# Fitting a nanobody to a DUF952 protein

An aspartate on a helix of the target offers a negative charge in the midst of leucines, glycines and phenylalanines, so a binder here meets polar and greasy groups side by side. The target is a DUF952 domain-containing protein from Tremellomycetes, and the binder is a nanobody (VHH). The structures and binding outcomes described here are computational predictions, not experimental measurements.

Target sequence: MSQSPEYVYKVFPSASVDSRIEGKANRGHRFYFPQPIPASHEFFLCENDLQDGFVHMSTAEQVPGVLNRYFGDVPSVSILRIDYGRLSAFKRVTWDQASNGEKYPHLHGFLEGESVDSFKEIEKGQNPTWDASLKTISDWLK

Starting nanobody: DVQLQASGGGSVQAGGSLRLSCVASQNIDSFNAMGWYRQVPGSQRERVALIALGLTLYAGSVEGRFTISRDNAKNSIYLQMNNLKPEDSAVYYCRANIGREYWGQGTQVTVSS

Numbering runs sequentially along each chain rather than by an antibody scheme.

That aspartate is target D52, which the starting nanobody meets with CDR3, while CDR1 and CDR2 cover neighbouring residues. Edits always name binder positions. Each trial is compared with the baseline, the best design so far.

## The target helix and its neighbours

Trial 1. Binder L50 and L57 both rest on target L50, and L57 also meets target R20. Binder N97 hydrogen-bonds to target D52, while binder E101 grazes target Q51. What does L50G+L57I+N97L+E101N do?

Result: The variant ranks worse and is dropped. It cannot be placed reliably on the target. Losing a leucine's bulk or the bond to D52 could be responsible, but the edits cannot be separated.

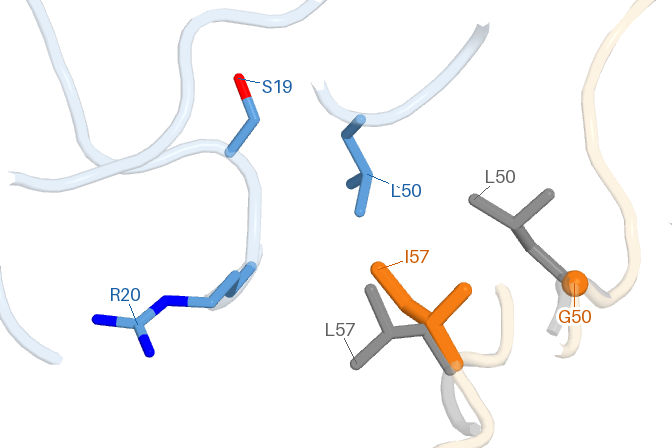
L57I and L50G, laid onto the earlier pose near target S19, R20 and L50, with old side chains gray, new ones orange and target residues blue. Each close-up shows one of several predicted models, with close polar atoms joined by dashes; some don't hold up in repeat predictions, and the text doesn't count them.

Trial 2. Binder N32 lies against target G53 and F54 and hydrogen-bonds to target H108. Binder A33 skims target residues 50 to 53, and binder Y58 skims target E22. Binder R95 forms a salt bridge with target D52 and a hydrogen bond to the target's Q51 backbone. How does N32R+A33H+Y58R+R95S fare?

Result: Predicted binding is weaker, so the baseline stays. The pose is uncertain; crowding in CDR1 and removal of the salt bridge are both plausible causes.

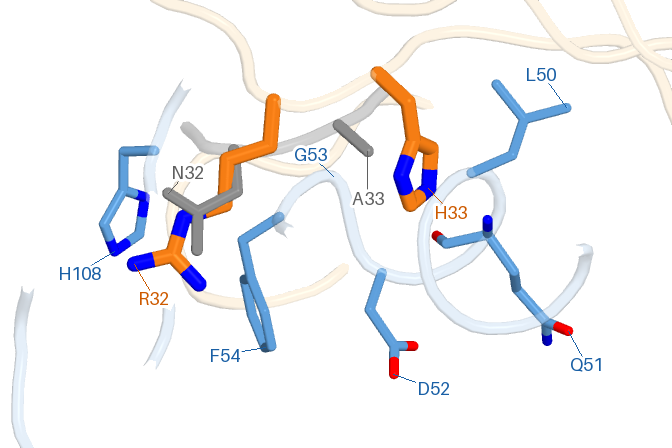
N32R and A33H beside target L50, Q51, D52, G53, F54 and H108.

Trial 3. Binder N97 touches target D52 and hydrogen-bonds to it. What follows from N97Y?

Result: The design ranks better, and N97Y enters the baseline. The hydrogen bond is gone, but the tyrosine lies against both target D52 and F54. Reaching the phenylalanine with a broad ring probably outweighs the lost bond.

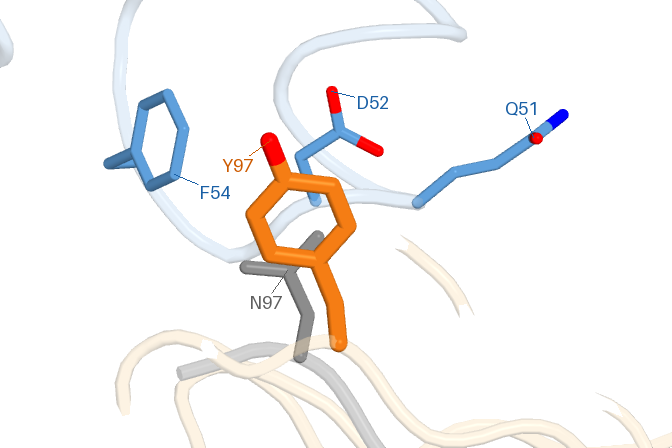
N97Y with target Q51, D52 and F54.

Trial 4. In this baseline, binder L50 and L57 each lean on target L50. What is the effect of L50Y+L57P?

Result: The pair is predicted to be neutral and is not kept. The tyrosine shifts to target Q51 and hydrogen-bonds to its backbone, while the proline holds on to target L50. Gains and losses may cancel.

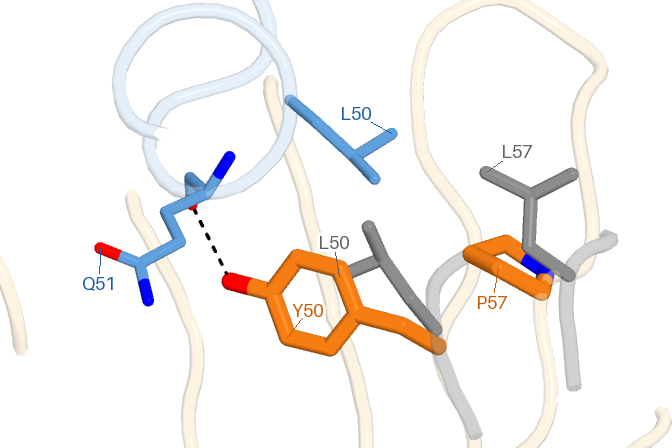
L50Y and L57P next to target L50 and Q51.

Trial 5. Binder A33 now sits against target D52, and binder L57 against target L50. How does A33S+L57V compare?

Result: It ranks higher, and both edits are carried forward. The serine hydrogen-bonds to the backbone of target Q51, and the valine touches target R20 as well as L50. A small hydroxyl seems to suit this backbone, though either edit could supply the gain.

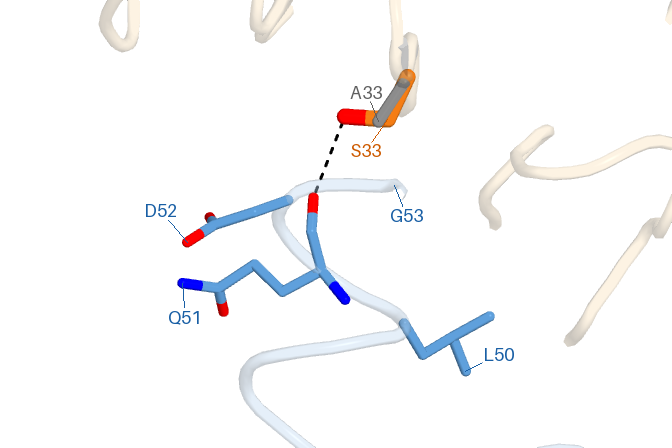
A33S near target L50, Q51, D52 and G53, with the old binder laid onto the new pose.

Trial 6. Binder R95 lies along target Q51, bonds to its backbone and pairs with target D52. What happens with R95N?

Result: Predicted binding is far weaker, and the edit is discarded. No dependable pose emerges. Asparagine is short and uncharged, so it likely cannot replace an arginine that serves both a carboxylate and a backbone oxygen.

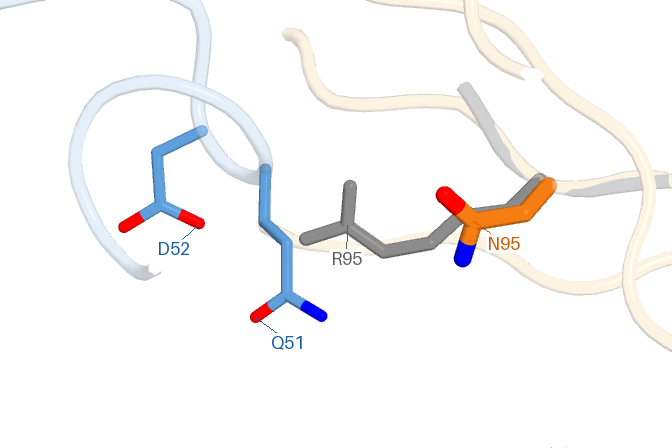
R95N beside target Q51 and D52.

## CDR1 and the neighbouring binder loops

Trial 7. Binder S30, in CDR1, has no consistent contact with the target. What does S30T change?

Result: The rank is about the same, and the baseline stands. Threonine finds no steady partner either, which probably explains why its extra methyl group matters little.

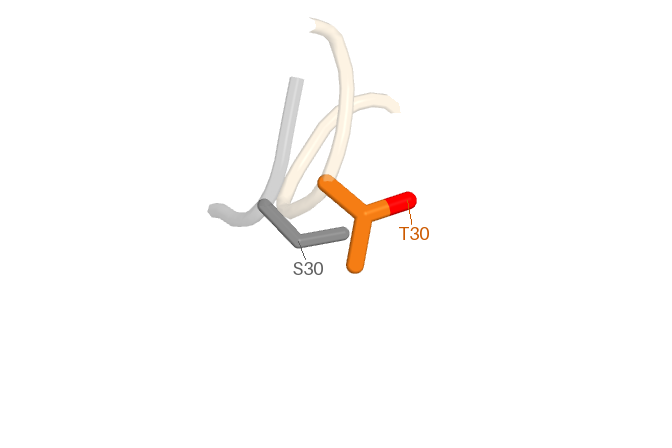
S30T, with no target residue near enough to draw.

Trial 8. Binder N32 meets target G53, F54 and H108, and binder L55 touches target R20 and F110. Binder V57 touches target R20 and L50, while binder R95 holds target Q51 and D52. Where does N32L+L55F+V57F+R95Q land?

Result: It ranks far lower and is set aside, with no trustworthy placement. Given trial 6, losing the arginine may be enough, so the two phenylalanines and the leucine cannot be judged individually.

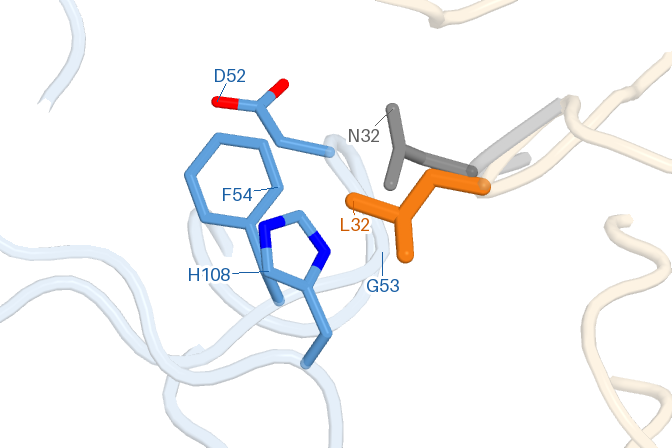
N32L laid onto the earlier pose, with target D52, G53, F54 and H108.

Trial 9. Binder D29 makes no lasting contact with the target. What comes of removing its charge with D29S?

Result: Predicted binding is essentially unchanged, and the edit is not adopted. Serine also lacks a steady contact, suggesting that the target hardly senses this position.

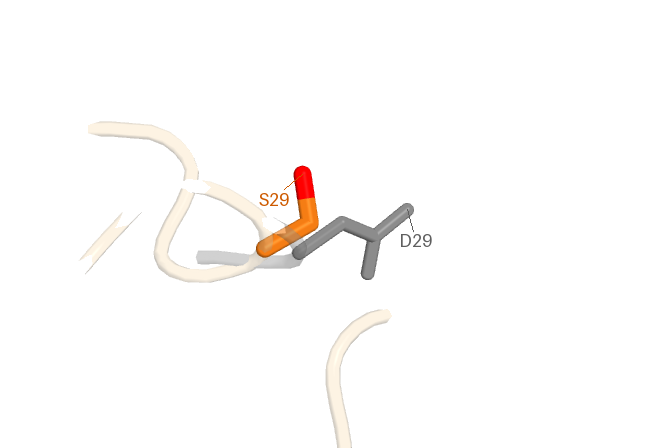
D29S, with no target residue within drawing distance.

## CDR2 and the target loops

Trial 10. Binder L53 nestles against target L45, G53 and G109, and binder L55 against target R20 and F110. Binder R95 engages target Q51 and D52, and binder Y97 covers target D52 and F54. What does L53F+L55G+R95H+Y97F do?

Result: The combination is predicted to be strongly deleterious and is dropped. Its contacts cannot be assigned with confidence. Histidine is shorter than arginine and mostly uncharged, making R95H a likely cause, although the other edits may contribute.

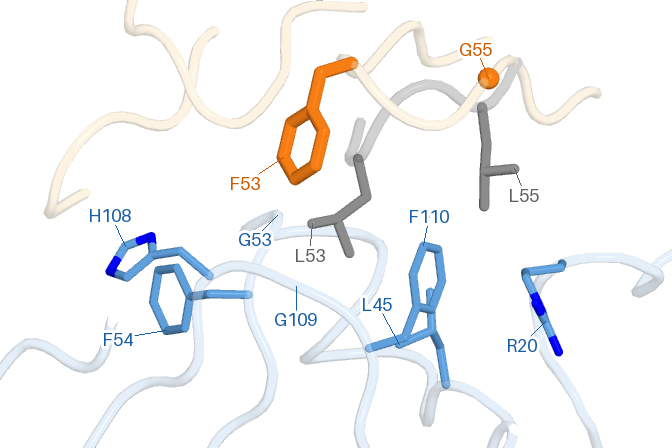
L53F and L55G laid onto the earlier pose, with target R20, L45, G53, F54, H108, G109 and F110.

Trial 11. Binder S33 and R95 both bond to the target's Q51 backbone, and R95 also pairs with target D52. Binder L53 touches target L45, G53 and G109, and binder V57 touches target R20 and L50. How does S33T+L53P+V57A+R95A fare?

Result: This variant ranks far worse, leaving the baseline in place. Its position on the target is unresolved. The missing arginine is again a suspect, perhaps compounded by less hydrophobic bulk in CDR2.

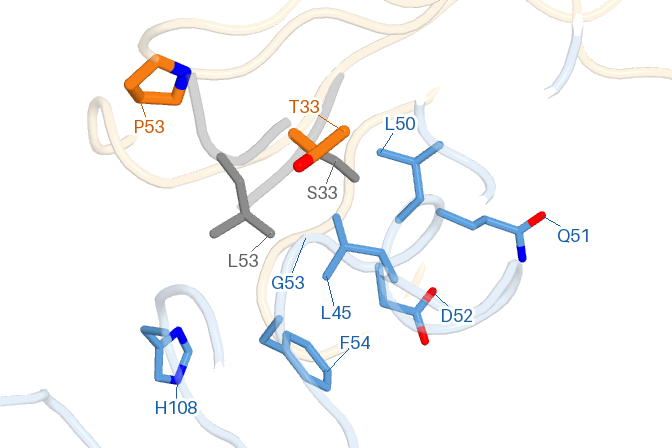
L53P and S33T laid onto the earlier pose, with target L45, L50, Q51, D52, G53, F54 and H108.

Trial 12. Binder D29 has no regular partner, while binder L53 meets target L45, G53 and G109. What follows from D29S+L53F?

Result: The design ranks about level and is not kept. Serine stays out of steady contact. Phenylalanine retains the leucine's partners and adds target D49, L50, F54, V55 and F110, but binder L55 loses its contact with F110. That trade may offset the gain; wider contact does not guarantee a higher rank.

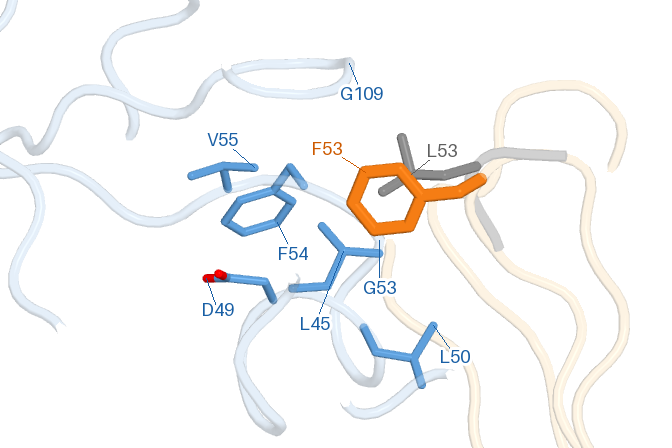
L53F among target L45, D49, L50, G53, F54, V55 and G109.

Trial 13. Binder D29 and S30 lack steady contacts, binder L50 rests on target L50, and binder L53 meets target L45, G53 and G109. What does D29S+S30T+L50I+L53F do?

Result: Predicted binding is stronger, and all four edits join the baseline. The isoleucine touches target Q51 as well as L50. The phenylalanine contacts target L45, D49, G53, F54, V55, G109 and F110. Binder S29 and T30 find no steady partners, and a salt bridge between binder R47 and target E22 is lost.

D29S, S30T and L53F are neutral in earlier trials, which points toward the branched shape of isoleucine as a better fit to the helix. However, L50I is not tested alone and may depend on the phenylalanine.

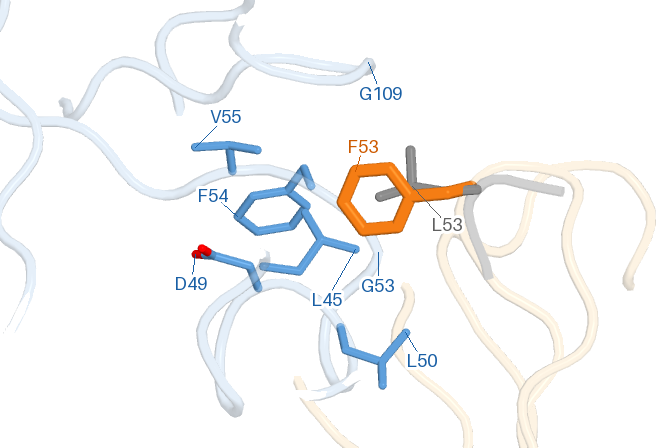
L53F with target L45, D49, L50, G53, F54, V55 and G109.

## The CDR2 and CDR3 contact patches

Trial 14. Binder F53 sits in the patch lined by target L45, F54, V55 and F110, and binder V57 touches target R20 and L50. What is the effect of F53T+V57N?

Result: The pair ranks far lower and is rejected. No reliable complex is modelled. Both edits put polar groups where hydrophobic ones sat, and threonine probably cannot fill the ring's space.

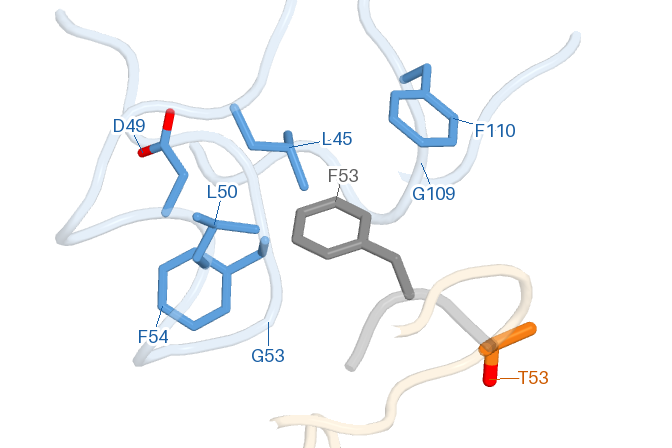
F53T near target L45, D49, L50, G53, F54, G109 and F110.

Trial 15. Binder S33 bonds to the target's Q51 backbone, and binder I50 touches target L50 and Q51. Binder V57 meets target R20 and L50, and binder Y97 covers target D52 and F54. What happens when S33A+I50L+V57L+Y97N restores their starting residues?

Result: Predicted binding is much weaker, so the baseline holds. Alanine touches target D52 without the backbone bond, and both leucines contact only target L50. Asparagine hydrogen-bonds to target D52 and still touches F54. Elsewhere, binder Y37 loses its hydrogen bond to target Q51, and binder R95 no longer lies against that residue. The common thread appears to be a looser fit around Q51.

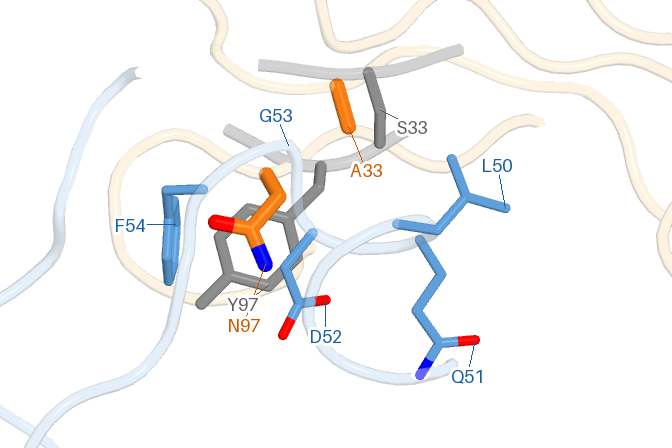
Y97N and S33A beside target L50, Q51, D52, G53 and F54.

Trial 16. Binder Y97 lies against target D52 and F54. How does Y97K, which brings a positive charge, compare?

Result: It ranks worse, and tyrosine stays. Lysine touches the same residues but forms no salt bridge with target D52, and binder R95 loses its close fit against target Q51. A rigid ring may support this corner better than a flexible chain, especially as R95 already pairs with the aspartate.

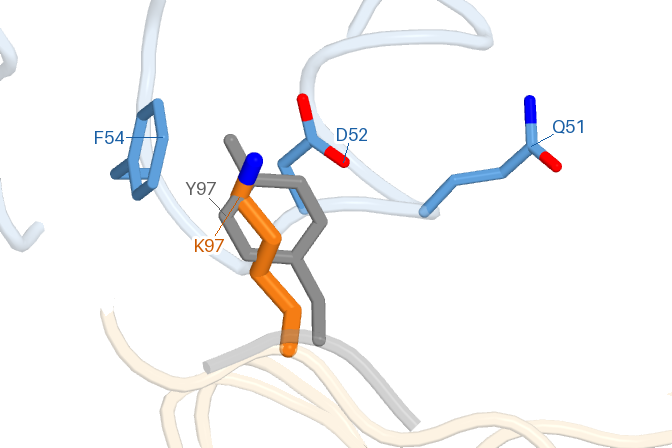
Y97K with target Q51, D52 and F54.

Trial 17. Binder F53 occupies the patch around target L45, F54 and F110, and binder V57 lies against target R20 and L50. What does F53S+V57E do?

Result: The edits are predicted to be strongly deleterious and are not kept. The pose is too uncertain to show whether glutamate reaches target R20. As in trial 14, lost hydrophobic contact is the likely cause, with each position's share unknown.

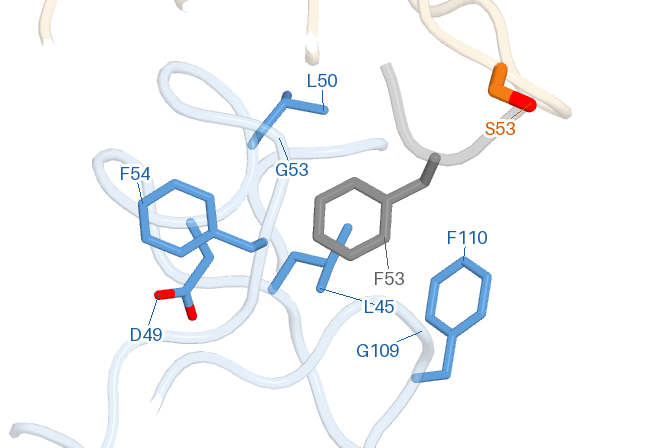
F53S laid onto the earlier pose, with target L45, D49, L50, G53, F54, G109 and F110.

## The whole interface

The best design comes from trial 13 and carries D29S+S30T+A33S+L50I+L53F+L57V+N97Y. It ranks far better than the start, and its interface is predicted with confidence.

Final nanobody: DVQLQASGGGSVQAGGSLRLSCVASQNISTFNSMGWYRQVPGSQRERVAIIAFGLTVYAGSVEGRFTISRDNAKNSIYLQMNNLKPEDSAVYYCRAYIGREYWGQGTQVTVSS

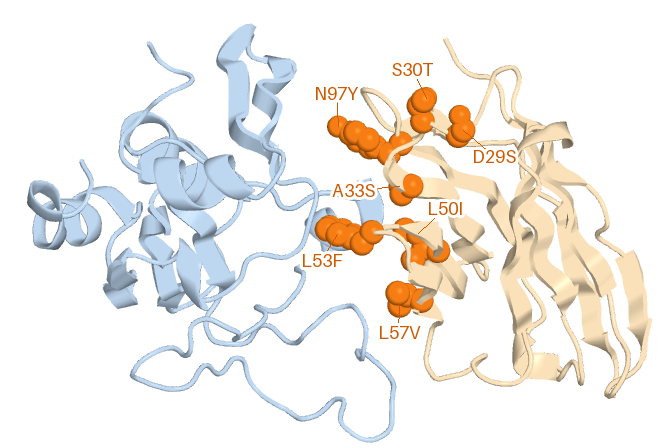
The final complex, with the target pale blue, the binder pale orange and side chains that differ from the start as orange spheres.

The predictions favor a binder that surrounds target Q51 and D52. Arginine at binder position 95 supplies a salt bridge and a backbone hydrogen bond, while binder S33 and framework Y37 add hydrogen bonds to Q51. At binder position 97, a tyrosine across target D52 and F54 is preferred to asparagine or lysine.

In CDR2, the predictions favor hydrophobic side chains: branched I50 and V57 against target L50, and leucine or phenylalanine at position 53 against target L45, G53 and G109. Binder N32 covers target G53 and F54. Framework R47 and E63 form salt bridges with target E47 and K24, respectively, though no edit tests them. Binder positions 29 and 30 tolerate the small changes tried.

The clearest thing to avoid is replacing binder R95, since every variant without it ranks lower. The predictions also disfavor making binder positions 53 and 57 polar together, or giving up the contacts around target Q51.